# Design review: a nanobody against a Neptunomonas DUF3081 protein

The starting design was a 120-residue nanobody (VHH) modeled against a DUF3081 family protein from Neptunomonas. All structures and effects on binding described here were computed, and none has been tested experimentally.

Target sequence: MDHKLDIQTALQAFFKITQHGEKIGDDYVLDGIRANSSIDGYTVTLKDNNVEVSIFFHNKYSVETSSRGHFNQFLDTLSLINKKDYE

Starting nanobody: QVQLQESGGGLVQAGGSLRLSCAASGSDLNIVLFGWYRQAPGKQRELVAAILRRGITTYANSVKGRFTISRDNAANTVYLQMNSLKPEDTAVYYCNVLDNSSGRSLENYWGQGTQVTVSS

Modelled complex:
Amino acid sequence: MDHKLDIQTALQAFFKITQHGEKIGDDYVLDGIRANSSIDGYTVTLKDNNVEVSIFFHNKYSVETSSRGHFNQFLDTLSLINKKDYE
Amino acid sequence: QVQLQESGGGLVQAGGSLRLSCAASGSDLNIVLFGWYRQAPGKQRELVAAILRRGITTYANSVKGRFTISRDNAANTVYLQMNSLKPEDTAVYYCNVLDNSSGRSLENYWGQGTQVTVSS
Repeated sequence: MDHKLDIQTALQAFFKITQHGEKIGDDYVLDGIRANSSIDGYTVTLKDNNVEVSIFFHNKYSVETSSRGHFNQFLDTLSLINKKDYE
Repeated sequence: QVQLQESGGGLVQAGGSLRLSCAASGSDLNIVLFGWYRQAPGKQRELVAAILRRGITTYANSVKGRFTISRDNAANTVYLQMNSLKPEDTAVYYCNVLDNSSGRSLENYWGQGTQVTVSS
């Protein structure tokens, strides 16, 4: 089955995590989601223990997930991050 | 170290336009993204628009259709074209950069901000 991603939802979460998250090692972390980029800076990534999403360019992305259930939880977490107000 | 210089703010009447610029300088820049944020007095800083290296953009709902972000990767410069300005767009606008010069971790840099004031 294809794993559908709303790229704009993921990018909005990426911006919140990199602005409001804690830097742990090389990643920014917020609500269990880690954000970083590829070494060359052309790909941004979001991941948790079960799911990794990469955004490349112009509607291109990849999803690595252990299950559809884990991916659905990951998407719910991104949506919650996008709804929070941060101080 | 990345240094950011914003320009293009000012006073404009409602319905008018402004173009913001932000130039990044430093050694070995690898800018993953530019962002424009704004903060009005008494409000939290909010994302206005952002653009990734390959040109993917995102916008706050309140500015979609009115604002356009673009970047010149060779010049390490981001622009924000602001059309159909409204009094509620009045804020200090901040340039933000996520730079990956280390090749391992992203570093956040912020400009000093430029005031945009939209009168009715």

Numbering runs sequentially along each chain, not by an antibody scheme. The binder's L33, L47, A50 and T58 gathered around F15 on a target helix, while CDR2 reached target L11, Y42, V44 and F57. CDR3 lay across target K23, D26, Y28 and N36 through S38. Each variant was built on the best design so far, called the reference, and compared with it.

## 1. L33→W/E107→Y

The L33→W/E107→Y variant was predicted to associate far less readily than the reference. In CDR1, L33 had rested against target F14 and F15; in CDR3, E107 had formed a salt bridge with target K23. The variant had no reliable bound model. Tryptophan may have crowded the aromatic pair, and tyrosine could not supply the lost charge.

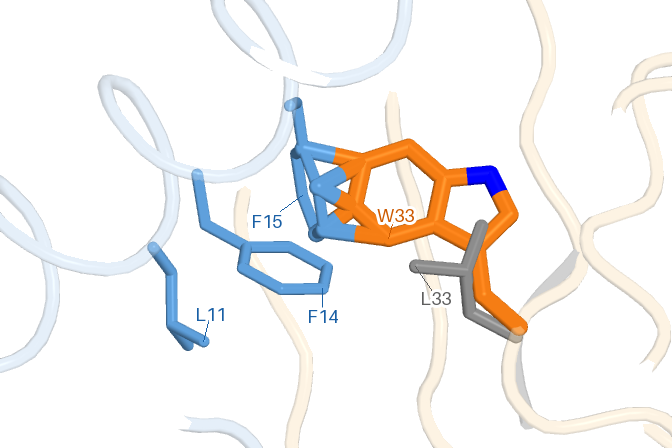
L33→W beside target L11, F14 and F15, with the old side chain gray, the new one orange and target residues blue. Here and below, any dashes link polar atoms that lie close in one sampled model; some don't hold up in repeat predictions, and the text doesn't count them.

## 2. N30→D/L106→K

Carrying N30→D/L106→K, the binder was severely impaired in predicted binding. N30 had only grazed the target's I39–G41 loop. L106 had nestled against target Y28, N36 and S37, with backbone hydrogen bonds to K23 and Y28. No dependable pose emerged. Burying a charge at 106 was a plausible cost, as was bringing an aspartate near target D40.

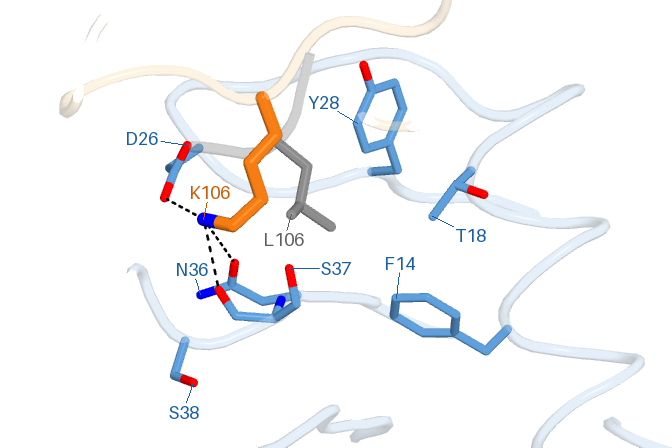
L106→K among target F14, T18, Y28, N36 and S37.

## 3. I56→V/N96→H

In this binder, I56→V/N96→H did not appreciably alter predicted binding. The shorter valine in CDR2 kept isoleucine's contact with target F57. Histidine at the base of CDR3 only brushed target Q19, where asparagine had made a hydrogen bond, suggesting that this bond was dispensable.

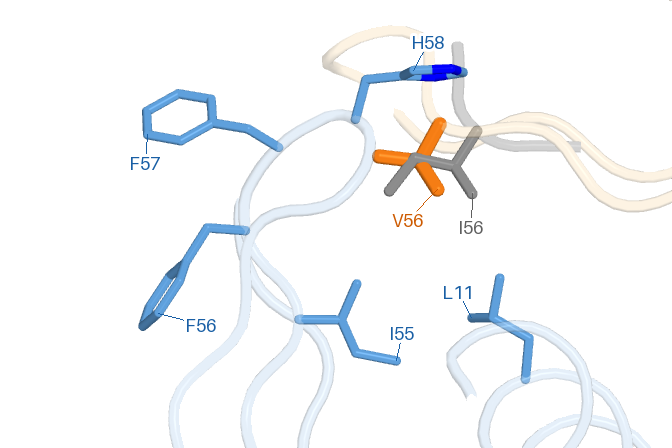
I56→V near target I55, F56 and F57.

## 4. N96→L/L106→F

Relative to the reference, N96→L/L106→F gave a poorer predicted binder. L96 lost the hydrogen bond to target Q19 and found no lasting contact. F106 kept leucine's neighbors and added target T18, but lost the backbone bond to K23. The binder's R104 and Q44 also lost bonds, to target N36 and Y86. The larger ring may have displaced CDR3.

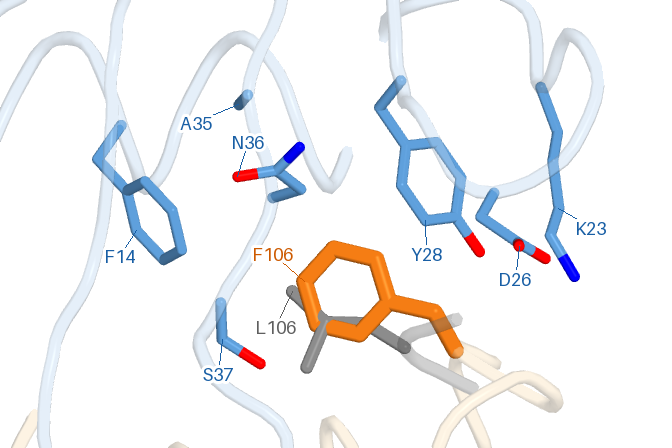
L106→F with target K23, Y28, N36 and S37.

## 5. A50→R/I56→L

The binder bearing A50→R/I56→L was predicted to underperform the reference by a wide margin. A50 had sat against target F15 and I56 against target F57, but the variant could not be placed with confidence. Since position 56 had tolerated valine, the likelier cause was a long, charged arginine in space suited to a methyl group.

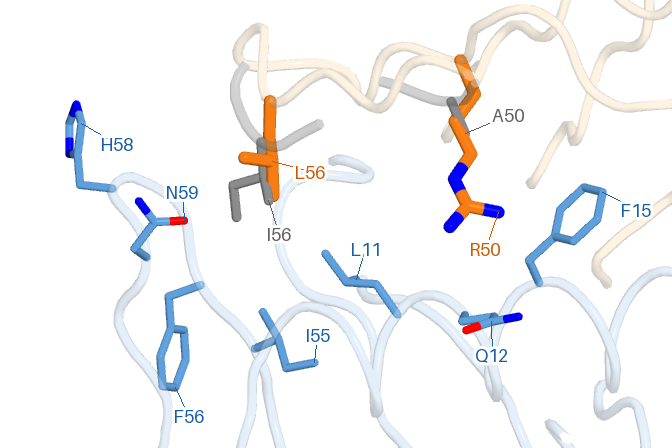
A50→R and I56→L near target L11, F15, F56 and N59.

## 6. R54→D/N108→V

R54→D/N108→V was a predicted setback. D54 still lay against target Y42 and F57, as arginine had. V108 touched target Y28 but could not reproduce asparagine's hydrogen bonds to Y28, Q19 and the T18 backbone. Elsewhere, the binder's I56 shifted from target F57 to N59, and T58 left target F15. The lost bonds offered one explanation, though the charge reversal at 54 may also have mattered.

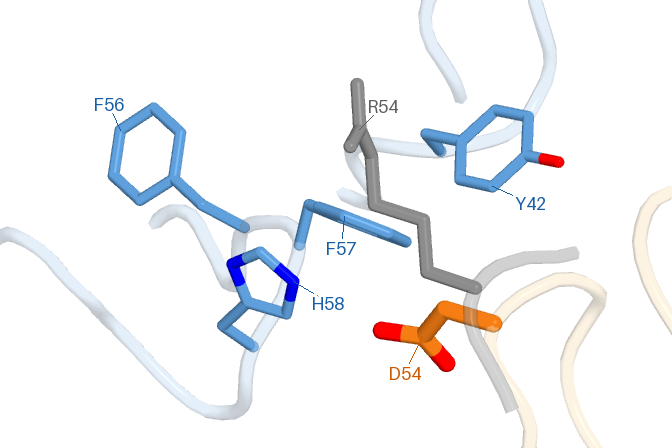
R54→D beside target Y42 and F57.

## 7. N30→W/L106→D

With N30→W/L106→D, the modeled binder associated much less readily than the reference and had no trustworthy pose. Tryptophan added bulk where N30 had skimmed the target's I39–G41 loop, and aspartate put a charge in leucine's place against target Y28. Both charges had now fared badly at 106, consistent with a nonpolar site, although each came with a mutation at 30.

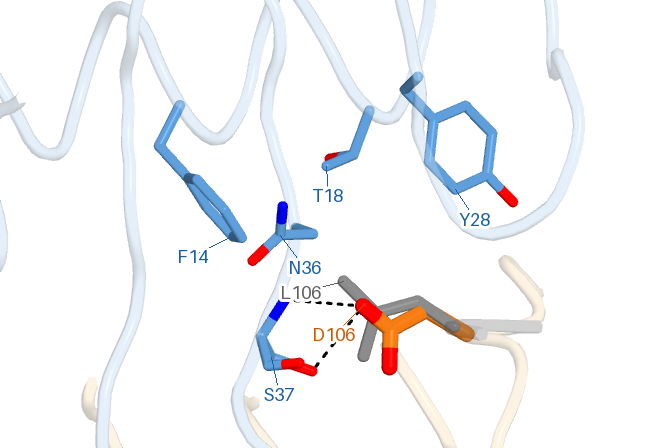
L106→D among target F14, T18, Y28, N36 and S37.

## 8. Y59→F/L106→I

Carrying Y59→F/L106→I, the binder was essentially unchanged in predicted binding. Either ring at 59 made only glancing contact with target Q12. I106 preserved leucine's packing and its backbone bonds to target K23 and Y28, and also reached F14. An aliphatic side chain of the same size appeared to suit this site.

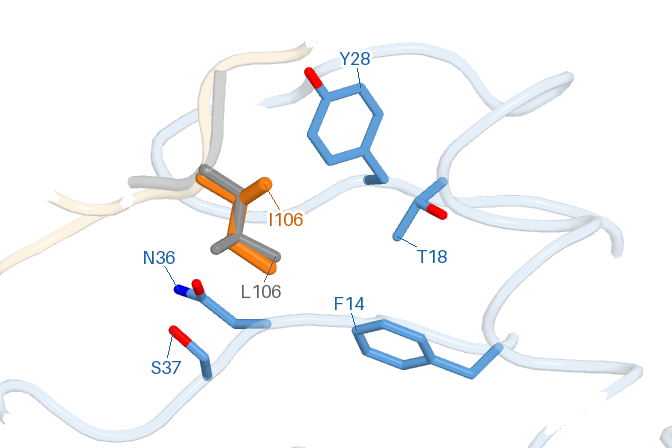
L106→I with target F14, Y28, N36 and S37.

## 9. N30→D/L33→K

N30→D/L33→K sharply reduced predicted binding and left no credible bound structure. Lysine would have brought a long, charged side chain to target F14 and F15 in place of leucine. Aspartate again replaced N30 near target D40, so either mutation could have been responsible.

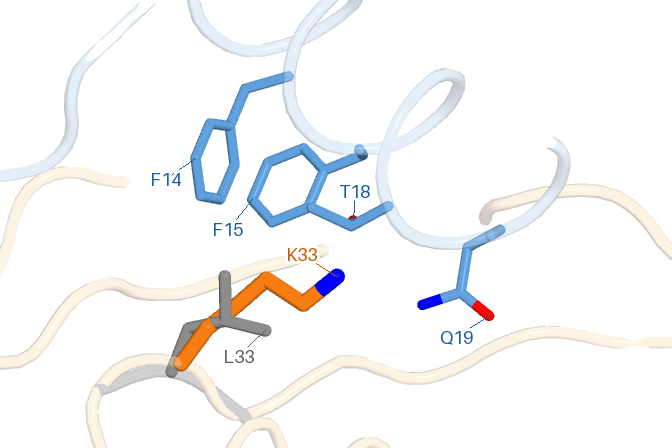
L33→K, with the variant overlaid on the earlier design's pose, near target F14, F15, T18 and Q19.

## 10. R54→T/T58→L

Relative to the reference, R54→T/T58→L made a better predicted binder. T54 retained arginine's contacts with target Y42 and F57. L58 gave up threonine's hydrogen bond to target Q8 but spread along the helix, meeting Q8, L11, Q12 and F15. The binder's R53 gained a hydrogen bond to target Y42, and I56 moved from target F57 to N59. Broader nonpolar coverage may have helped, but neither mutation was tested alone. This variant became the reference.

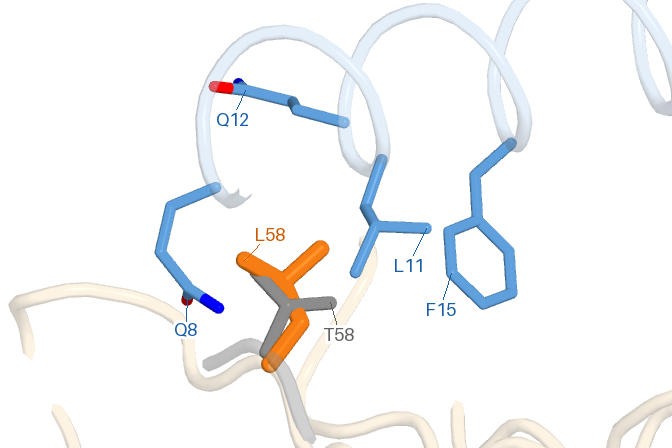
T58→L against target Q8, L11, Q12 and F15.

## 11. R53→K/T54→S

The binder bearing R53→K/T54→S outperformed the reference in the predictions. R53 had leaned on target Y42 and hydrogen-bonded to it. K53 instead bonded to the target's D40 backbone and lay along G41 and Y42. S54 kept target F57 but lost Y42. The slimmer lysine perhaps fitted this loop better, though the credit could not be divided. Both mutations were carried forward.

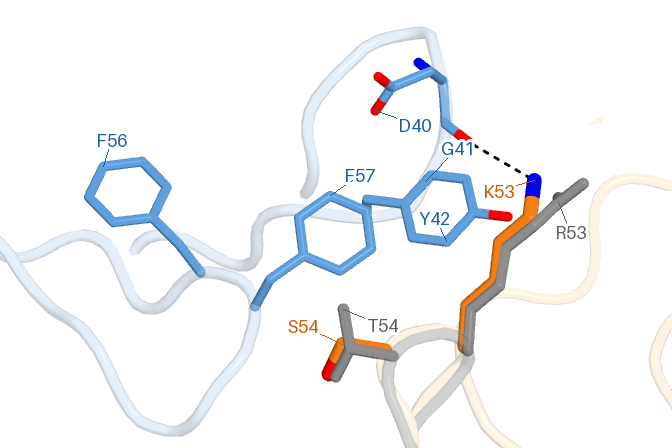
R53→K and T54→S beside target D40, G41, Y42 and F57.

## 12. L52→Y/K53→Y

L52→Y/K53→Y amounted to a large predicted setback. Y52 kept leucine's contacts with target L11 and V44, adding F14 and a hydrogen bond to the L11 backbone. Y53 traded the bond to target D40 for one to Y42 and reached F57. However, the binder's N30, I56 and R104 lost their holds on target I39, N59 and N36, respectively. The adjacent rings may have forced the rest of the interface out of position.

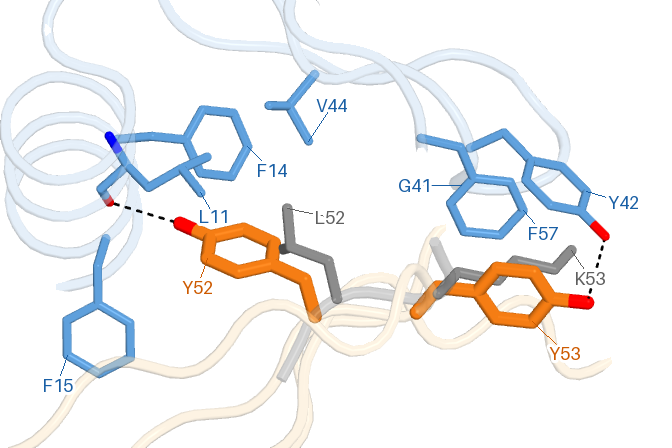
L52→Y and K53→Y among target L11, F14, Y42, V44 and F57.

## 13. L58→T/N108→K

The L58→T/N108→K variant was expected to associate about as readily as the reference. L58, by then resting on target Q8 and Q12, gave way to a threonine that regained the Q8 hydrogen bond and touched F15. Like asparagine, K108 bonded to target T18 and Q19, now through the backbone of both. Either both mutations were tolerated or their effects canceled, so leucine at 58 was not shown to be essential.

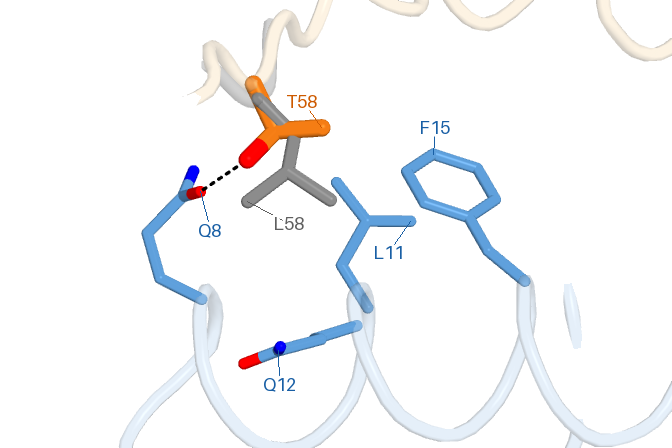
L58→T with target Q8, L11, Q12 and F15.

## 14. N30→K/N108→Q

Carrying N30→K/N108→Q, the binder was impaired in predicted binding. In this reference, N30 hydrogen-bonded to the target's I39 backbone, whereas K30 hardly reached that residue. Q108 held the bond to target T18 but lost Q19. As with valine earlier, losing Q19 at this position accompanied a decline, though the lost I39 bond could equally have contributed.

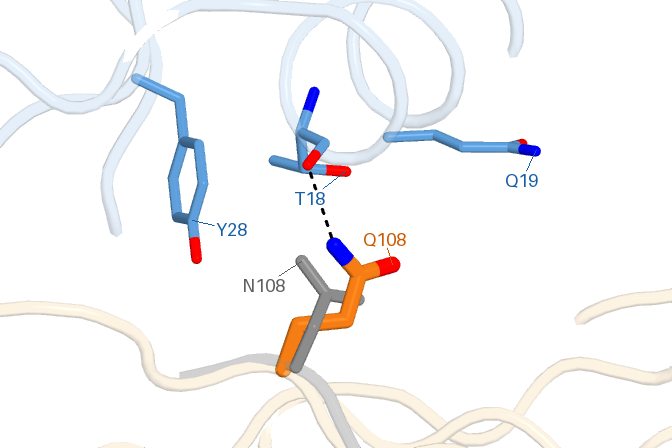
N108→Q near target T18, Q19 and Y28.

## 15. V32→N/E107→L

In the model, V32→N/E107→L reduced binding. N32 replaced valine's packing against target S37 with a hydrogen bond and touched G41. L107 forfeited the salt bridge to target K23. The binder's N100 lost its bonds to target S37 and S38, and R104 lost its bond to N36. N32 may have competed with N100 for the target serine, or CDR3 may have loosened without its charged anchor.

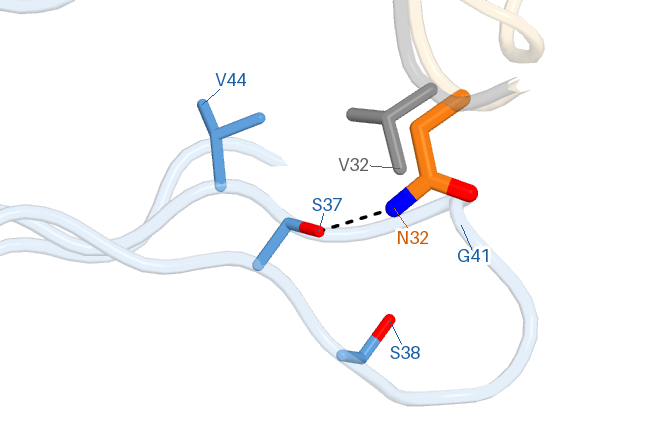
V32→N beside target S37, S38 and G41.

## 16. V32→L/L33→P

Relative to the reference, V32→L/L33→P made a far poorer predicted binder. L32 did not maintain valine's contact with target S37, and P33 kept target F15 but lost F14. The binder's N96, N100 and R104 lost bonds to target Q19, S37 and N36, although framework Q44 gained contact with target Y86. Proline's constrained backbone may have reshaped CDR1 and disturbed the neighboring CDR3.

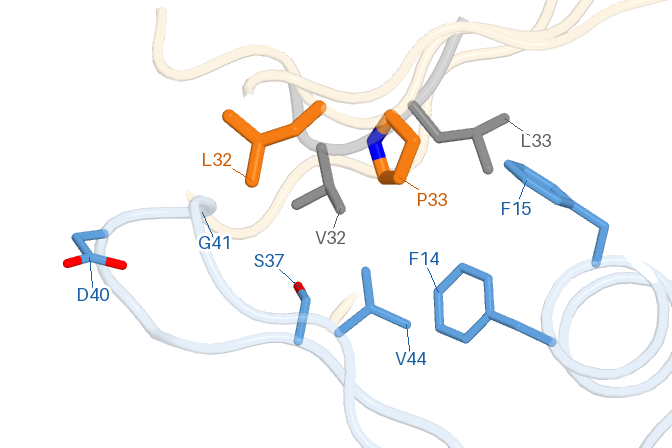
V32→L and L33→P near target F14, F15, S37 and G41.

## 17. L33→S/S54→T

The binder bearing L33→S/S54→T was predicted to outperform the reference. S33 kept target F15 and released F14, while T54 recovered target Y42 alongside F57. The binder's L52 gained target F15, L58 regained L11, and Q44 bonded to the Y86 backbone. Proline had also left F14, so that change alone did not explain the gain. Serine may have made room around F15 without constraining the backbone, but its effect was not separated from threonine's. Both mutations were kept.

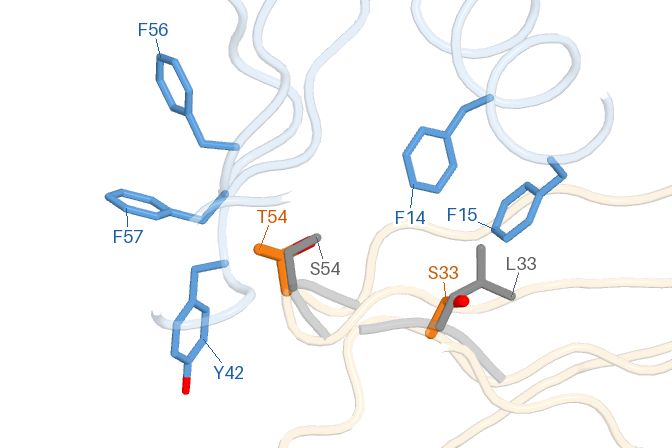
L33→S and S54→T with target F14, F15, Y42 and F57.

## The final design

The best design overall carried L33→S/R53→K/R54→T/T58→L. It was predicted to bind far better than the start, with a confidently modeled interface.

Final nanobody: QVQLQESGGGLVQAGGSLRLSCAASGSDLNIVSFGWYRQAPGKQRELVAAILKTGITLYANSVKGRFTISRDNAANTVYLQMNSLKPEDTAVYYCNVLDNSSGRSLENYWGQGTQVTVSS

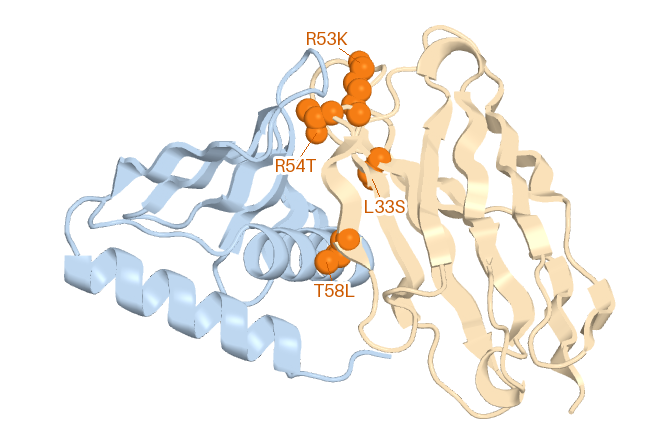
The final complex, with the target pale blue, the binder pale orange and side chains that differ from the start as orange spheres.

## What this target wants from a binder

The predictions favored a close, mostly aliphatic surround for target F15, supplied by the binder's L47, A50, L52, L58 and L98, with a small serine at 33. Threonine was also workable at 58. Toward target D40, Y42 and F57, they favored lysine at 53 followed by a small hydroxyl side chain at 54.

In CDR3, they favored leucine or isoleucine at 106, with its backbone bonded to target K23 and Y28. Around it, the best models kept E107 paired with target K23, N100 bonded to S37 and S38, and a polar residue at 108 reaching both T18 and Q19. Asparagine at 30 and valine at 32 were best retained, while positions 56 and 59 tolerated conservative changes.

Because mutations always came in pairs, the warnings remained inferences. The predictions argued against tryptophan, lysine or proline at 33, arginine at 50, paired tyrosines at 52 and 53, and a charge or aromatic ring at 106. They also disfavored new local contacts that came at the expense of CDR3's hydrogen bonds to target N36 through S38.